Fitting a helical minibinder to the sheet of an ATP-binding protein

A tryptophan sits at the heart of this site, presenting its broad aromatic ring from a beta strand. It belongs to the target, an ATP-binding protein from Actinomycetes, and the sequence shown may be one domain of it.

Target: MGPHGDSDSRAHPPPDGYLTRAGYALDGGPGCISDARHHATAFLDDARAAHHLTVSERARDLTELVVSELVTNALKYAPGPVLMELCVSTESVDVVVWDSDPTVPAALAFDPGRIGRHGMEIVRAVTTGLFVEQEPIGKRITARIALTGAPSLA

Starting binder, 68 residues: MSEAERREAEYRELVRRYDKLSGPEGRRRLREAEERGASEEELRRLWDEMIEEMPALLERIQALQALQ

A model of the two together, with the target as the first chain:
């Protein structure tokens, strides 16, 4: 088992900690997912300027994609409110989604025989880390995206 | 103590508090309650309390980082 976990492993903080982080409560109203994407791009723009980070256009696009997929999943199935966190370090951004549905999405539960593409399979393919921490009444999904390029080590 | 040192101390305390709330220790409270036989209603209340505190802590953390 490599460090790029696809099981119930705990998300490890980056070695030097986070440079900045933000949280957004999501209520599922009209435009909620679009708002979440806009929060993510604004967060990255602010972090880039404040901390002089290199944030590739691909990293921005992947962050929007991952936000859309994780938030859509949470809003579709979770009975309660959803919290999205964005946490950036020198090398990566973490998209963290908390919801009150402890059920692990099927794509994260390793269903290779499914036909077509699922958003969570895409999330796994484009992130350098993907972690699901399940609890009795909810879960936390963390997707880690490299700021300067696609992951190449797996 | 300088203002910059006081801000750094507050930042580190807020991050510690957030990590304690959202990390394994905070979530252990949920697992211990389940082991004691807590109802779904109590488990949801504990979860909601944890989630409800997070946005305010994160907002304060972000505000202190923006002053750098």
């Amino acid at each position: 088992m490599g460090p790029h976990g696809d099981s119930d492993s705990r998300a490890h903080p980056p070695p030097d900690g986070y440079l900045t982080r933000a949280g957004y409560a999501l209520d599922g109203g009209p435009g909620c997912i679009s708002d979440a994407r806009h929060h993510a791009t604004a967060f990255l723009d602010d972090a880039r300027a404040a901390h002089h980070l290199t944030v590739s256009e691909r990293a921005r696009d992947l962050t929007e994609l991952v936000v859309s997929e994780l938030v859509t999943n949470a809003l579709k199935y979770a009975p309660g409110p959803v919290l999205m966190e964005l946490c950036v370090s020198t090398e990566s951004v973490d998209v963290v989604v908390w919801d009150s549905d402890p059920t692990v999405p099927a794509a994260l539960a390793f269903d290779p025989g499914r036909i077509g593409r699922h958003g969570m399979e895409i999330v796994r393919a484009v992130t350098t880390g993907l972690f699901v921490e399940q609890e009795p009444i909810g879960k936390r999904i963390t997707a880690r995206i490299a700021l300067t390029g696609a992951p190449s080590l797996a | 103590m300088s203002e910059a040192e006081r801000r750094e101390a507050e930042y580190r305390e807020l991050v510690r508090r957030y990590d304690k709330l959202s990390g394994p220790e905070g979530r252990r409270r949920l697992r211990e309650a389940e082991e004691r036989g807590a109802s779904e209603e109590e488990l949801r209340r504990l979860w909601d309390e944890m989630i409800e505190e997070m946005p305010a802590l994160l907002e304060r953390i972000q505000a202190l980082q923006a002053l750098q």

That tryptophan, target W98, forms a nonpolar patch with L83, which the binder covers with W47, M50, I51 and M54 of its third helix. On one side, binder helix 2 faces the target's acidic E133 and E135 and the loop carrying P136 and I137. On the other, the end of helix 3 follows the target strand from L19 to G23. All structures here are models, and each edit's effect on binding is computed rather than measured.

The first design, E34->R, is predicted to strengthen binding and becomes the running best. Both side chains rest against target P136 from helix 2, so that contact does not explain the gain. Swapping a negative charge for a positive one may suit the neighbourhood of target E135.

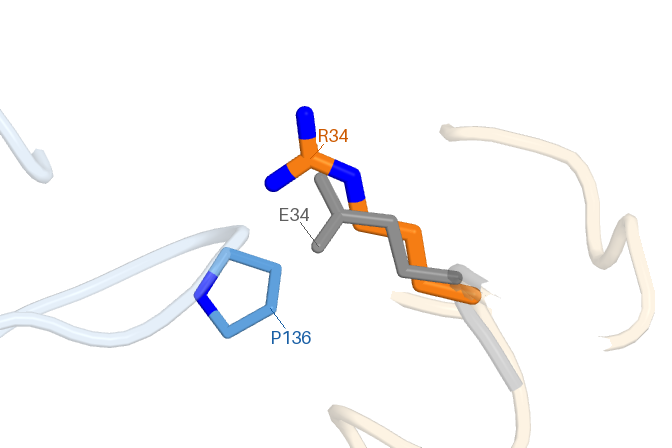
E34->R beside target P136, with the old side chain in gray, the new one in orange and target residues in blue. In every panel, a dashed line is a polar contact in that particular model; the text follows the consensus of the predictions, so the two can differ.

With Y11->K, computed binding goes down. The helix 1 tyrosine only grazes target Y18, while the lysine finds no lasting partner and the binder docks differently. So faint a contact says little about the cause.

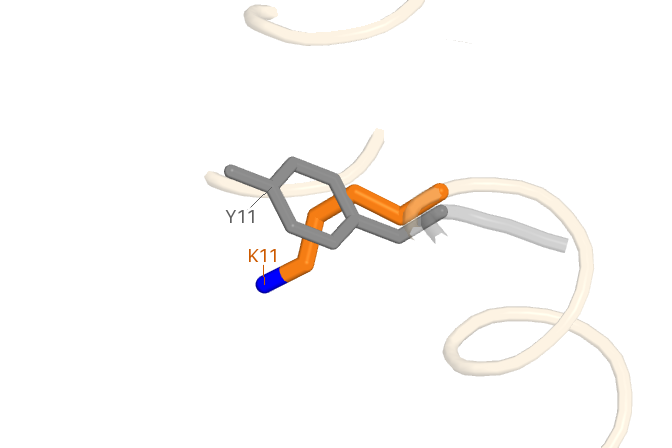
Y11->K, with the old binder overlaid on the new pose and no target residue near enough to draw.

Q65->E ranks far worse than the running best. Near the end of helix 3, the glutamine hydrogen-bonds to the backbone of target L19 and leans on T20. Glutamate keeps neither contact, and the binder changes position. It lacks the amide's hydrogen-bond donor, which may matter in this version of the binder.

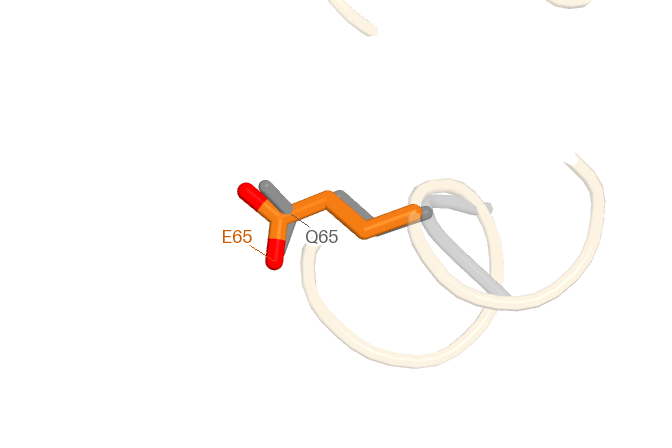
Q65->E, with the old binder superimposed on the new pose and no target residue in drawing range.

The edit R34->K is predicted to weaken binding. Arginine lies against target P136, whereas lysine forms a salt bridge with target D35 in a different docking arrangement. Conserving a charge does not guarantee the same contacts, and the running best keeps R34.

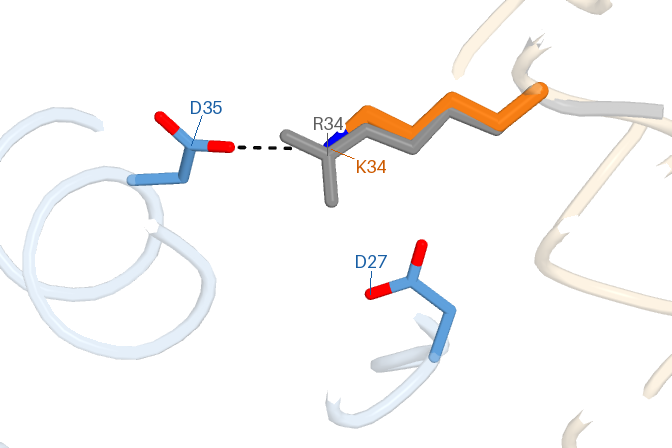
R34->K with target D27 and D35, the old binder overlaid on the new pose.

Combining R31->P + R44->L + Q62->R sends computed binding sharply down. Beforehand, binder R31 pairs with target E135 and touches P136, R44 meets target I137, and Q62 meets target A22. Afterwards the binder cannot be placed reliably. Proline removes a salt bridge and tends to disrupt a helix, making it a reasonable suspect, but the three effects cannot be separated.

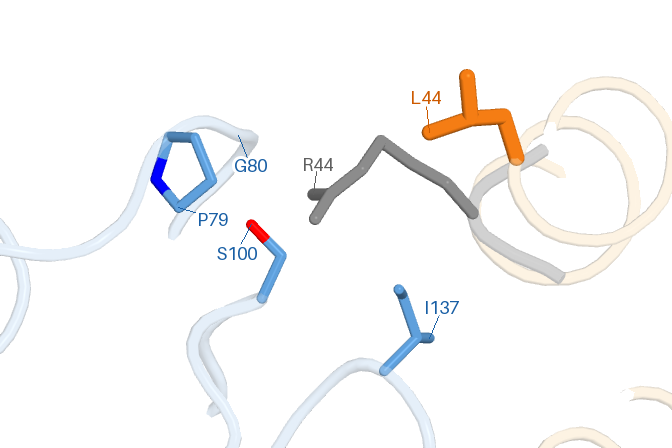
R44->L with target P79, G80, S100 and I137, the variant overlaid on the earlier pose.

Y11->F is predicted to be very harmful. It removes only a hydroxyl from a ring that brushes target Y18, yet the modelled complex becomes uncertain. The contacts do not account for an effect this large.

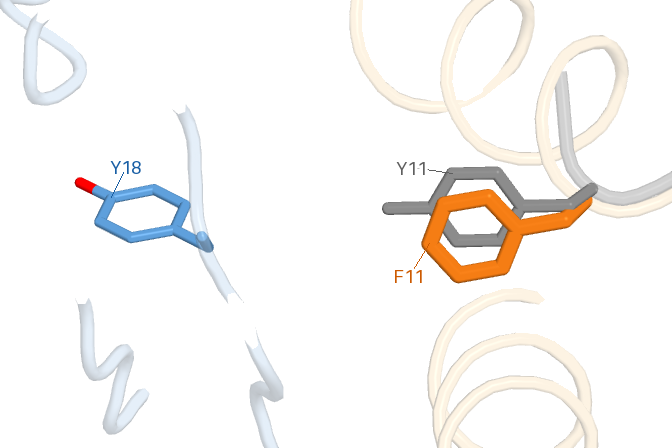
Y11->F near target Y18, the variant superimposed on the earlier pose.

The design carrying E40->A ranks far worse. Early in helix 3, the glutamate lies against target I137, and with alanine no dependable binding arrangement emerges. Charged side chains have nonpolar stems that can cover a hydrophobic neighbour, and alanine may be too short to do so.

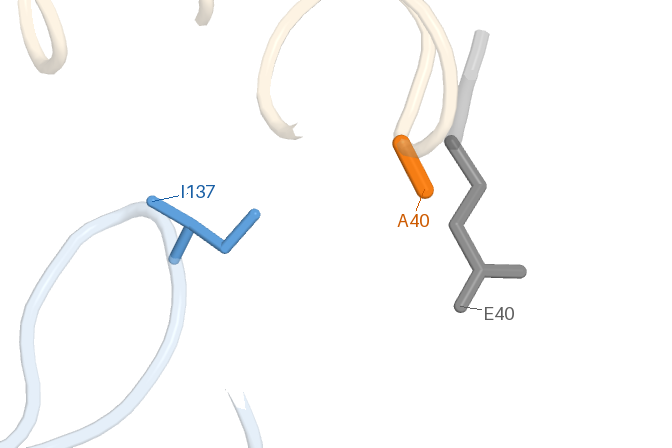
E40->A next to target I137.

R27->L is predicted to weaken binding greatly. From helix 2, the arginine makes salt bridges to target E133 and E135, despite the nearby positive charge of target R140. Leucine can form neither, and the binder's placement becomes doubtful. This version of the binder may depend on those bridges to settle on the site.

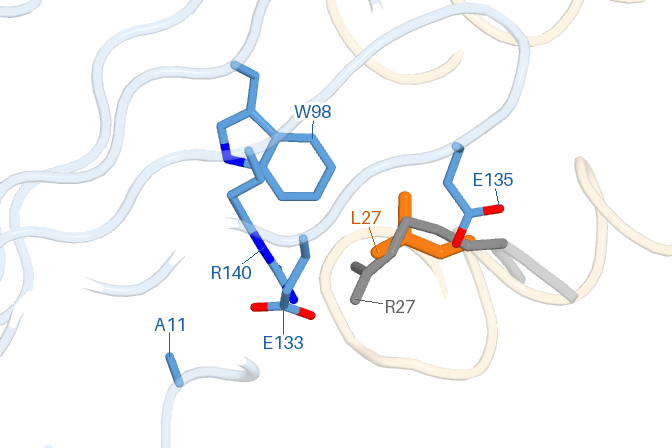
R27->L among target A11, W98, E133, E135 and R140.

With P55->Q, computed binding goes up, and the edit joins R34 in the running best. The proline rests on target L83, while the glutamine only skims target A25. The binder shifts, giving up a hydrogen bond from W47 to the backbone of target D99 and the contacts of D48 and I51 with target P81. Since contacts are lost, the benefit may lie within the binder: glutamine supplies the backbone NH that proline lacks, which should make helix 3 more regular.

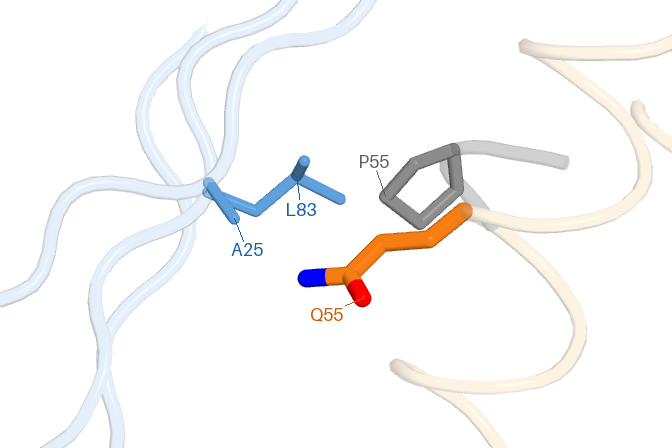
P55->Q with target A25 and L83.

Y18->M leaves computed binding about level and is not carried forward. The binder's tyrosine, on helix 1, touches target E85 and hydrogen-bonds to it. Methionine instead meets target I137, and binder E40 reaches target H39. These new partners suggest a repositioned binder, so the tie need not mean that the hydrogen bond is worthless.

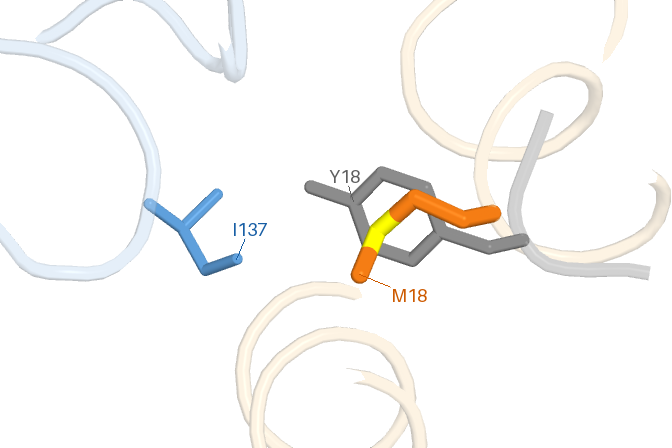
Y18->M with target I137, the old binder overlaid on the new pose.

Q65->N is predicted to be harmful. In the running best, the glutamine lies against target T20 and hydrogen-bonds to both T20 and the backbone of R21. Asparagine holds no consistent contact, although binder W47 picks up target A25. The same amide on a side chain one carbon shorter probably cannot reach the strand as well.

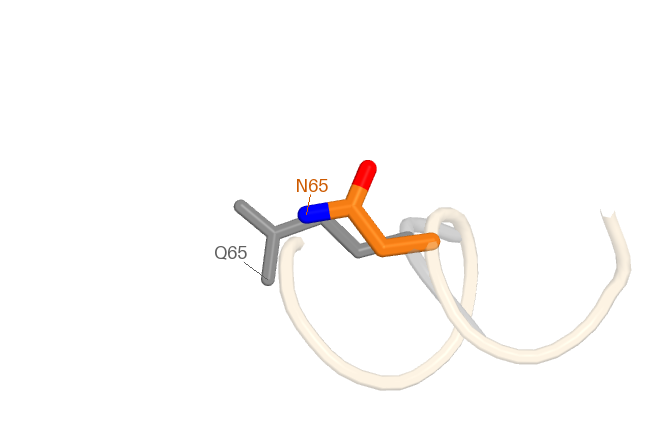
Q65->N, with the old binder set on the new pose and no target residue close enough to show.

M54->F + Q55->H + L58->I ranks far worse. Binder position 54 leaves target L83 and W98 for I137, position 55 trades a glancing contact with A25 for one with I137, and position 58 leaves R21 and G23 for P136 and I137. This stretch of helix 3 thus moves from the sheet to the loop. Rigid rings and a beta-branched side chain may fit the sheet poorly, though no single edit can be blamed.

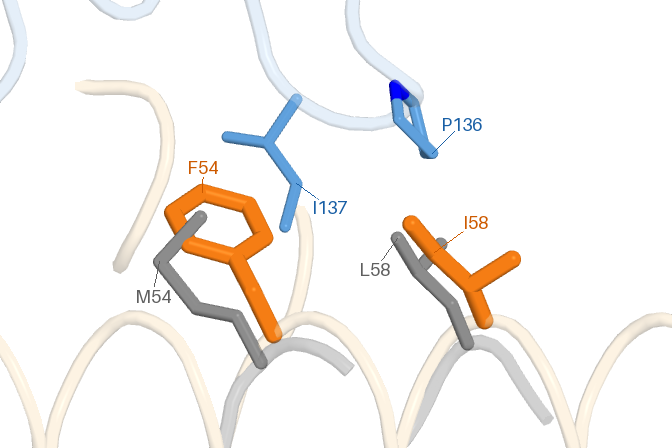
M54->F + L58->I with target P136 and I137, the old binder overlaid on the new pose.

R27->L, now made in the binder carrying Q55, is predicted to be harmless, with no gain to carry forward. Leucine still touches target E135 but loses W98 and both salt bridges. As the binder shifts, its S22 backbone hydrogen-bonds to target R140, D48 regains target P81, and Q55 settles against target A25. These contacts, and relief from repulsion by R140, may compensate. The cost of an edit can depend heavily on the rest of the sequence.

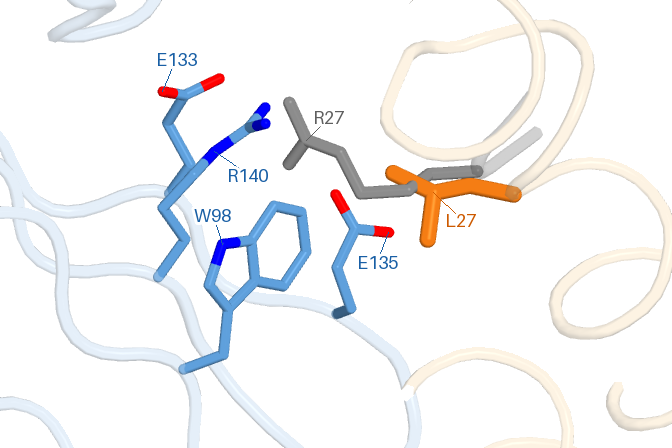
R27->L with target W98, E133, E135 and R140.

Computed binding hardly changes with A9->R + Q65->E + L67->A, so the running best stands. Binder positions 9 and 67 have no regular target partner before or after. In a shifted pose, E65 retains the contact and hydrogen bond with target T20 but loses the bond to the R21 backbone. Glutamate has glutamine's reach, which may explain why it can serve here. Its better showing this time could reflect Q55 or the accompanying edits.

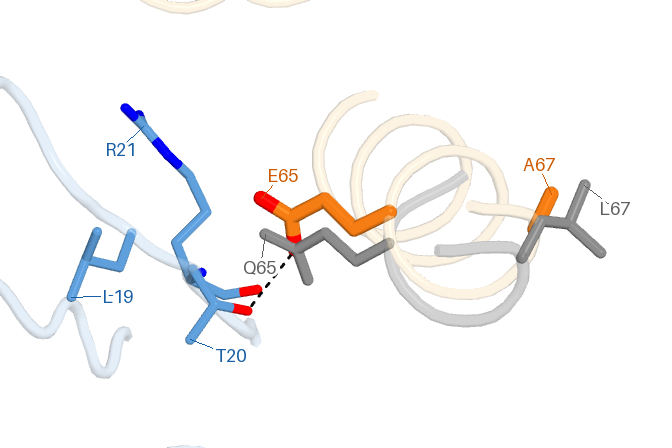
Q65->E + L67->A with target L19, T20 and R21.

Y11->F, repeated with Q55 present, ranks about the same and is not kept. The tyrosine's faint contact with target L19 disappears, and a shift brings binder L58 onto target E85 and binder R27 near the like-charged target R10. The hydroxyl appears dispensable here, perhaps because a more regular helix 3 makes the binder more tolerant.

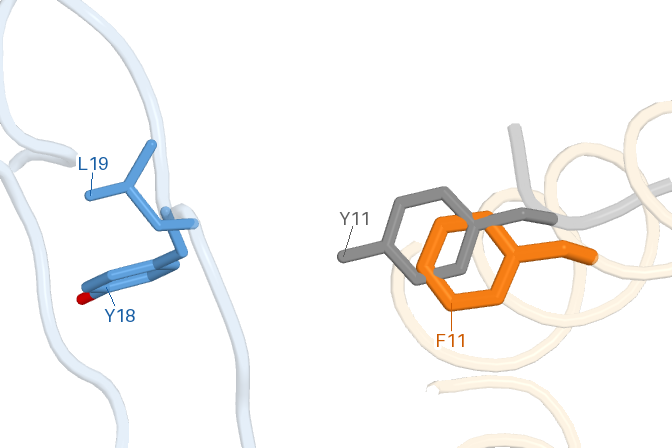
Y11->F near target Y18 and L19.

P24->F + R34->K + I61->L is predicted to be helpful, and all three edits enter the running best. Each position keeps its target partner: R10 for 24, P136 for 34 and R21 for 61. Binder L30 also gains a contact with target E135. Phenylalanine offers a flat face to an arginine, and leucine favors a helix more than isoleucine does, but neither can be credited alone. Lysine, which ranks worse as a single edit in the earlier background, may be either useful or merely tolerated.

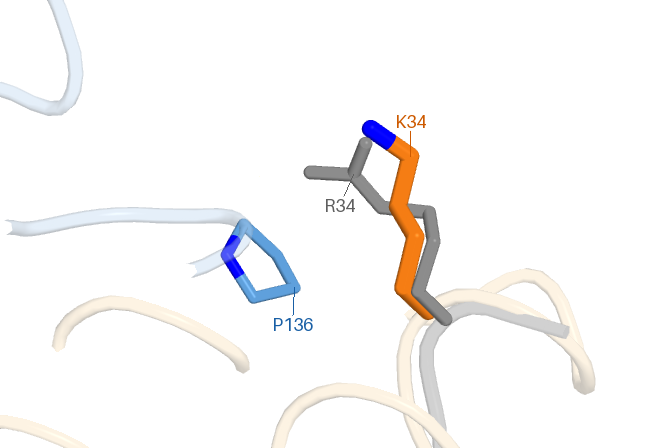
R34->K beside target P136.

With R27->G, computed binding goes down steeply. Glycine scarcely reaches target E135, and the salt bridges and W98 contact vanish. The losses spread: binder F24 leaves target R10, M50 leaves target W98, and Q65 loses its bond to the target R21 backbone. Binder D19 gains a salt bridge with target R10, and S22 a backbone hydrogen bond with target R140, apparently without making up the difference. Since leucine is tolerated once Q55 is present, lost bulk and a more flexible helix 2 may matter beyond the lost charge.

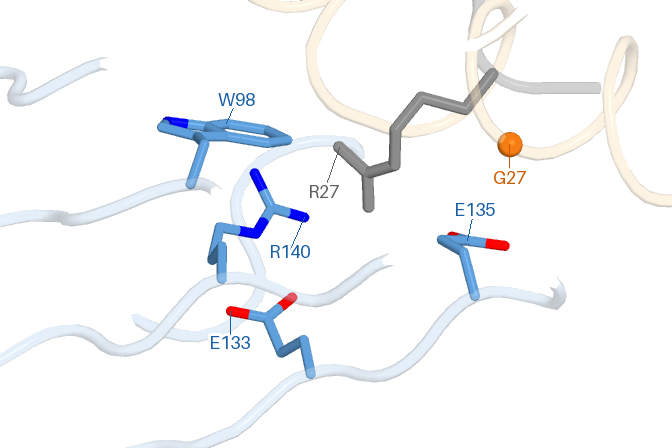
R27->G among target W98, E133, E135 and R140.

The best design overall carries P24->F + E34->K + P55->Q + I61->L relative to the start. It ranks far better than the starting binder, and its interface is predicted with confidence.

Final binder: MSEAERREAEYRELVRRYDKLSGFEGRRRLREAKERGASEEELRRLWDEMIEEMQALLERLQALQALQ

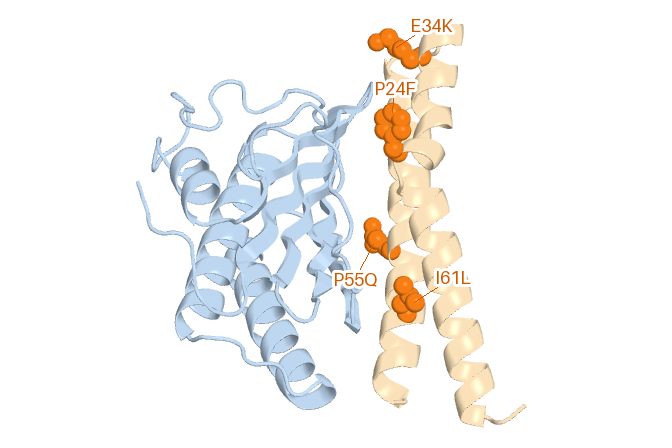
The whole final complex, with the target in pale blue, the binder in pale orange and side chains that differ from the start as orange spheres.

The predictions favor an unbroken helix laying nonpolar side chains across the target's sheet. Binder W47 fits between target W98 and the loop around I137, while M50, I51 and M54 cover the W98 and L83 patch, and L58 and L61 lie on target R21. Most of these roles are read from the models rather than from single edits. Glutamine is preferred to proline at binder position 55. Position 65 favors a polar side chain long enough to reach target T20, with glutamine more dependable than glutamate and asparagine disfavored.

Around the target's acidic strand and adjoining loop, the predictions favor long side chains: arginines at binder positions 27 and 31 facing the glutamates, a positive residue at 34 against P136, and E40 and R44 against I137. The best design also sets F24 against target R10. The predictions argue against glycine at 27, alanine at 40 and lysine at 11, and against the combinations that put proline into helix 2 or rebuild positions 54, 55 and 58. Leucine at 27, phenylalanine at 11 and glutamate at 65 bring no predicted gain and are tolerated only in designs that already carry Q55.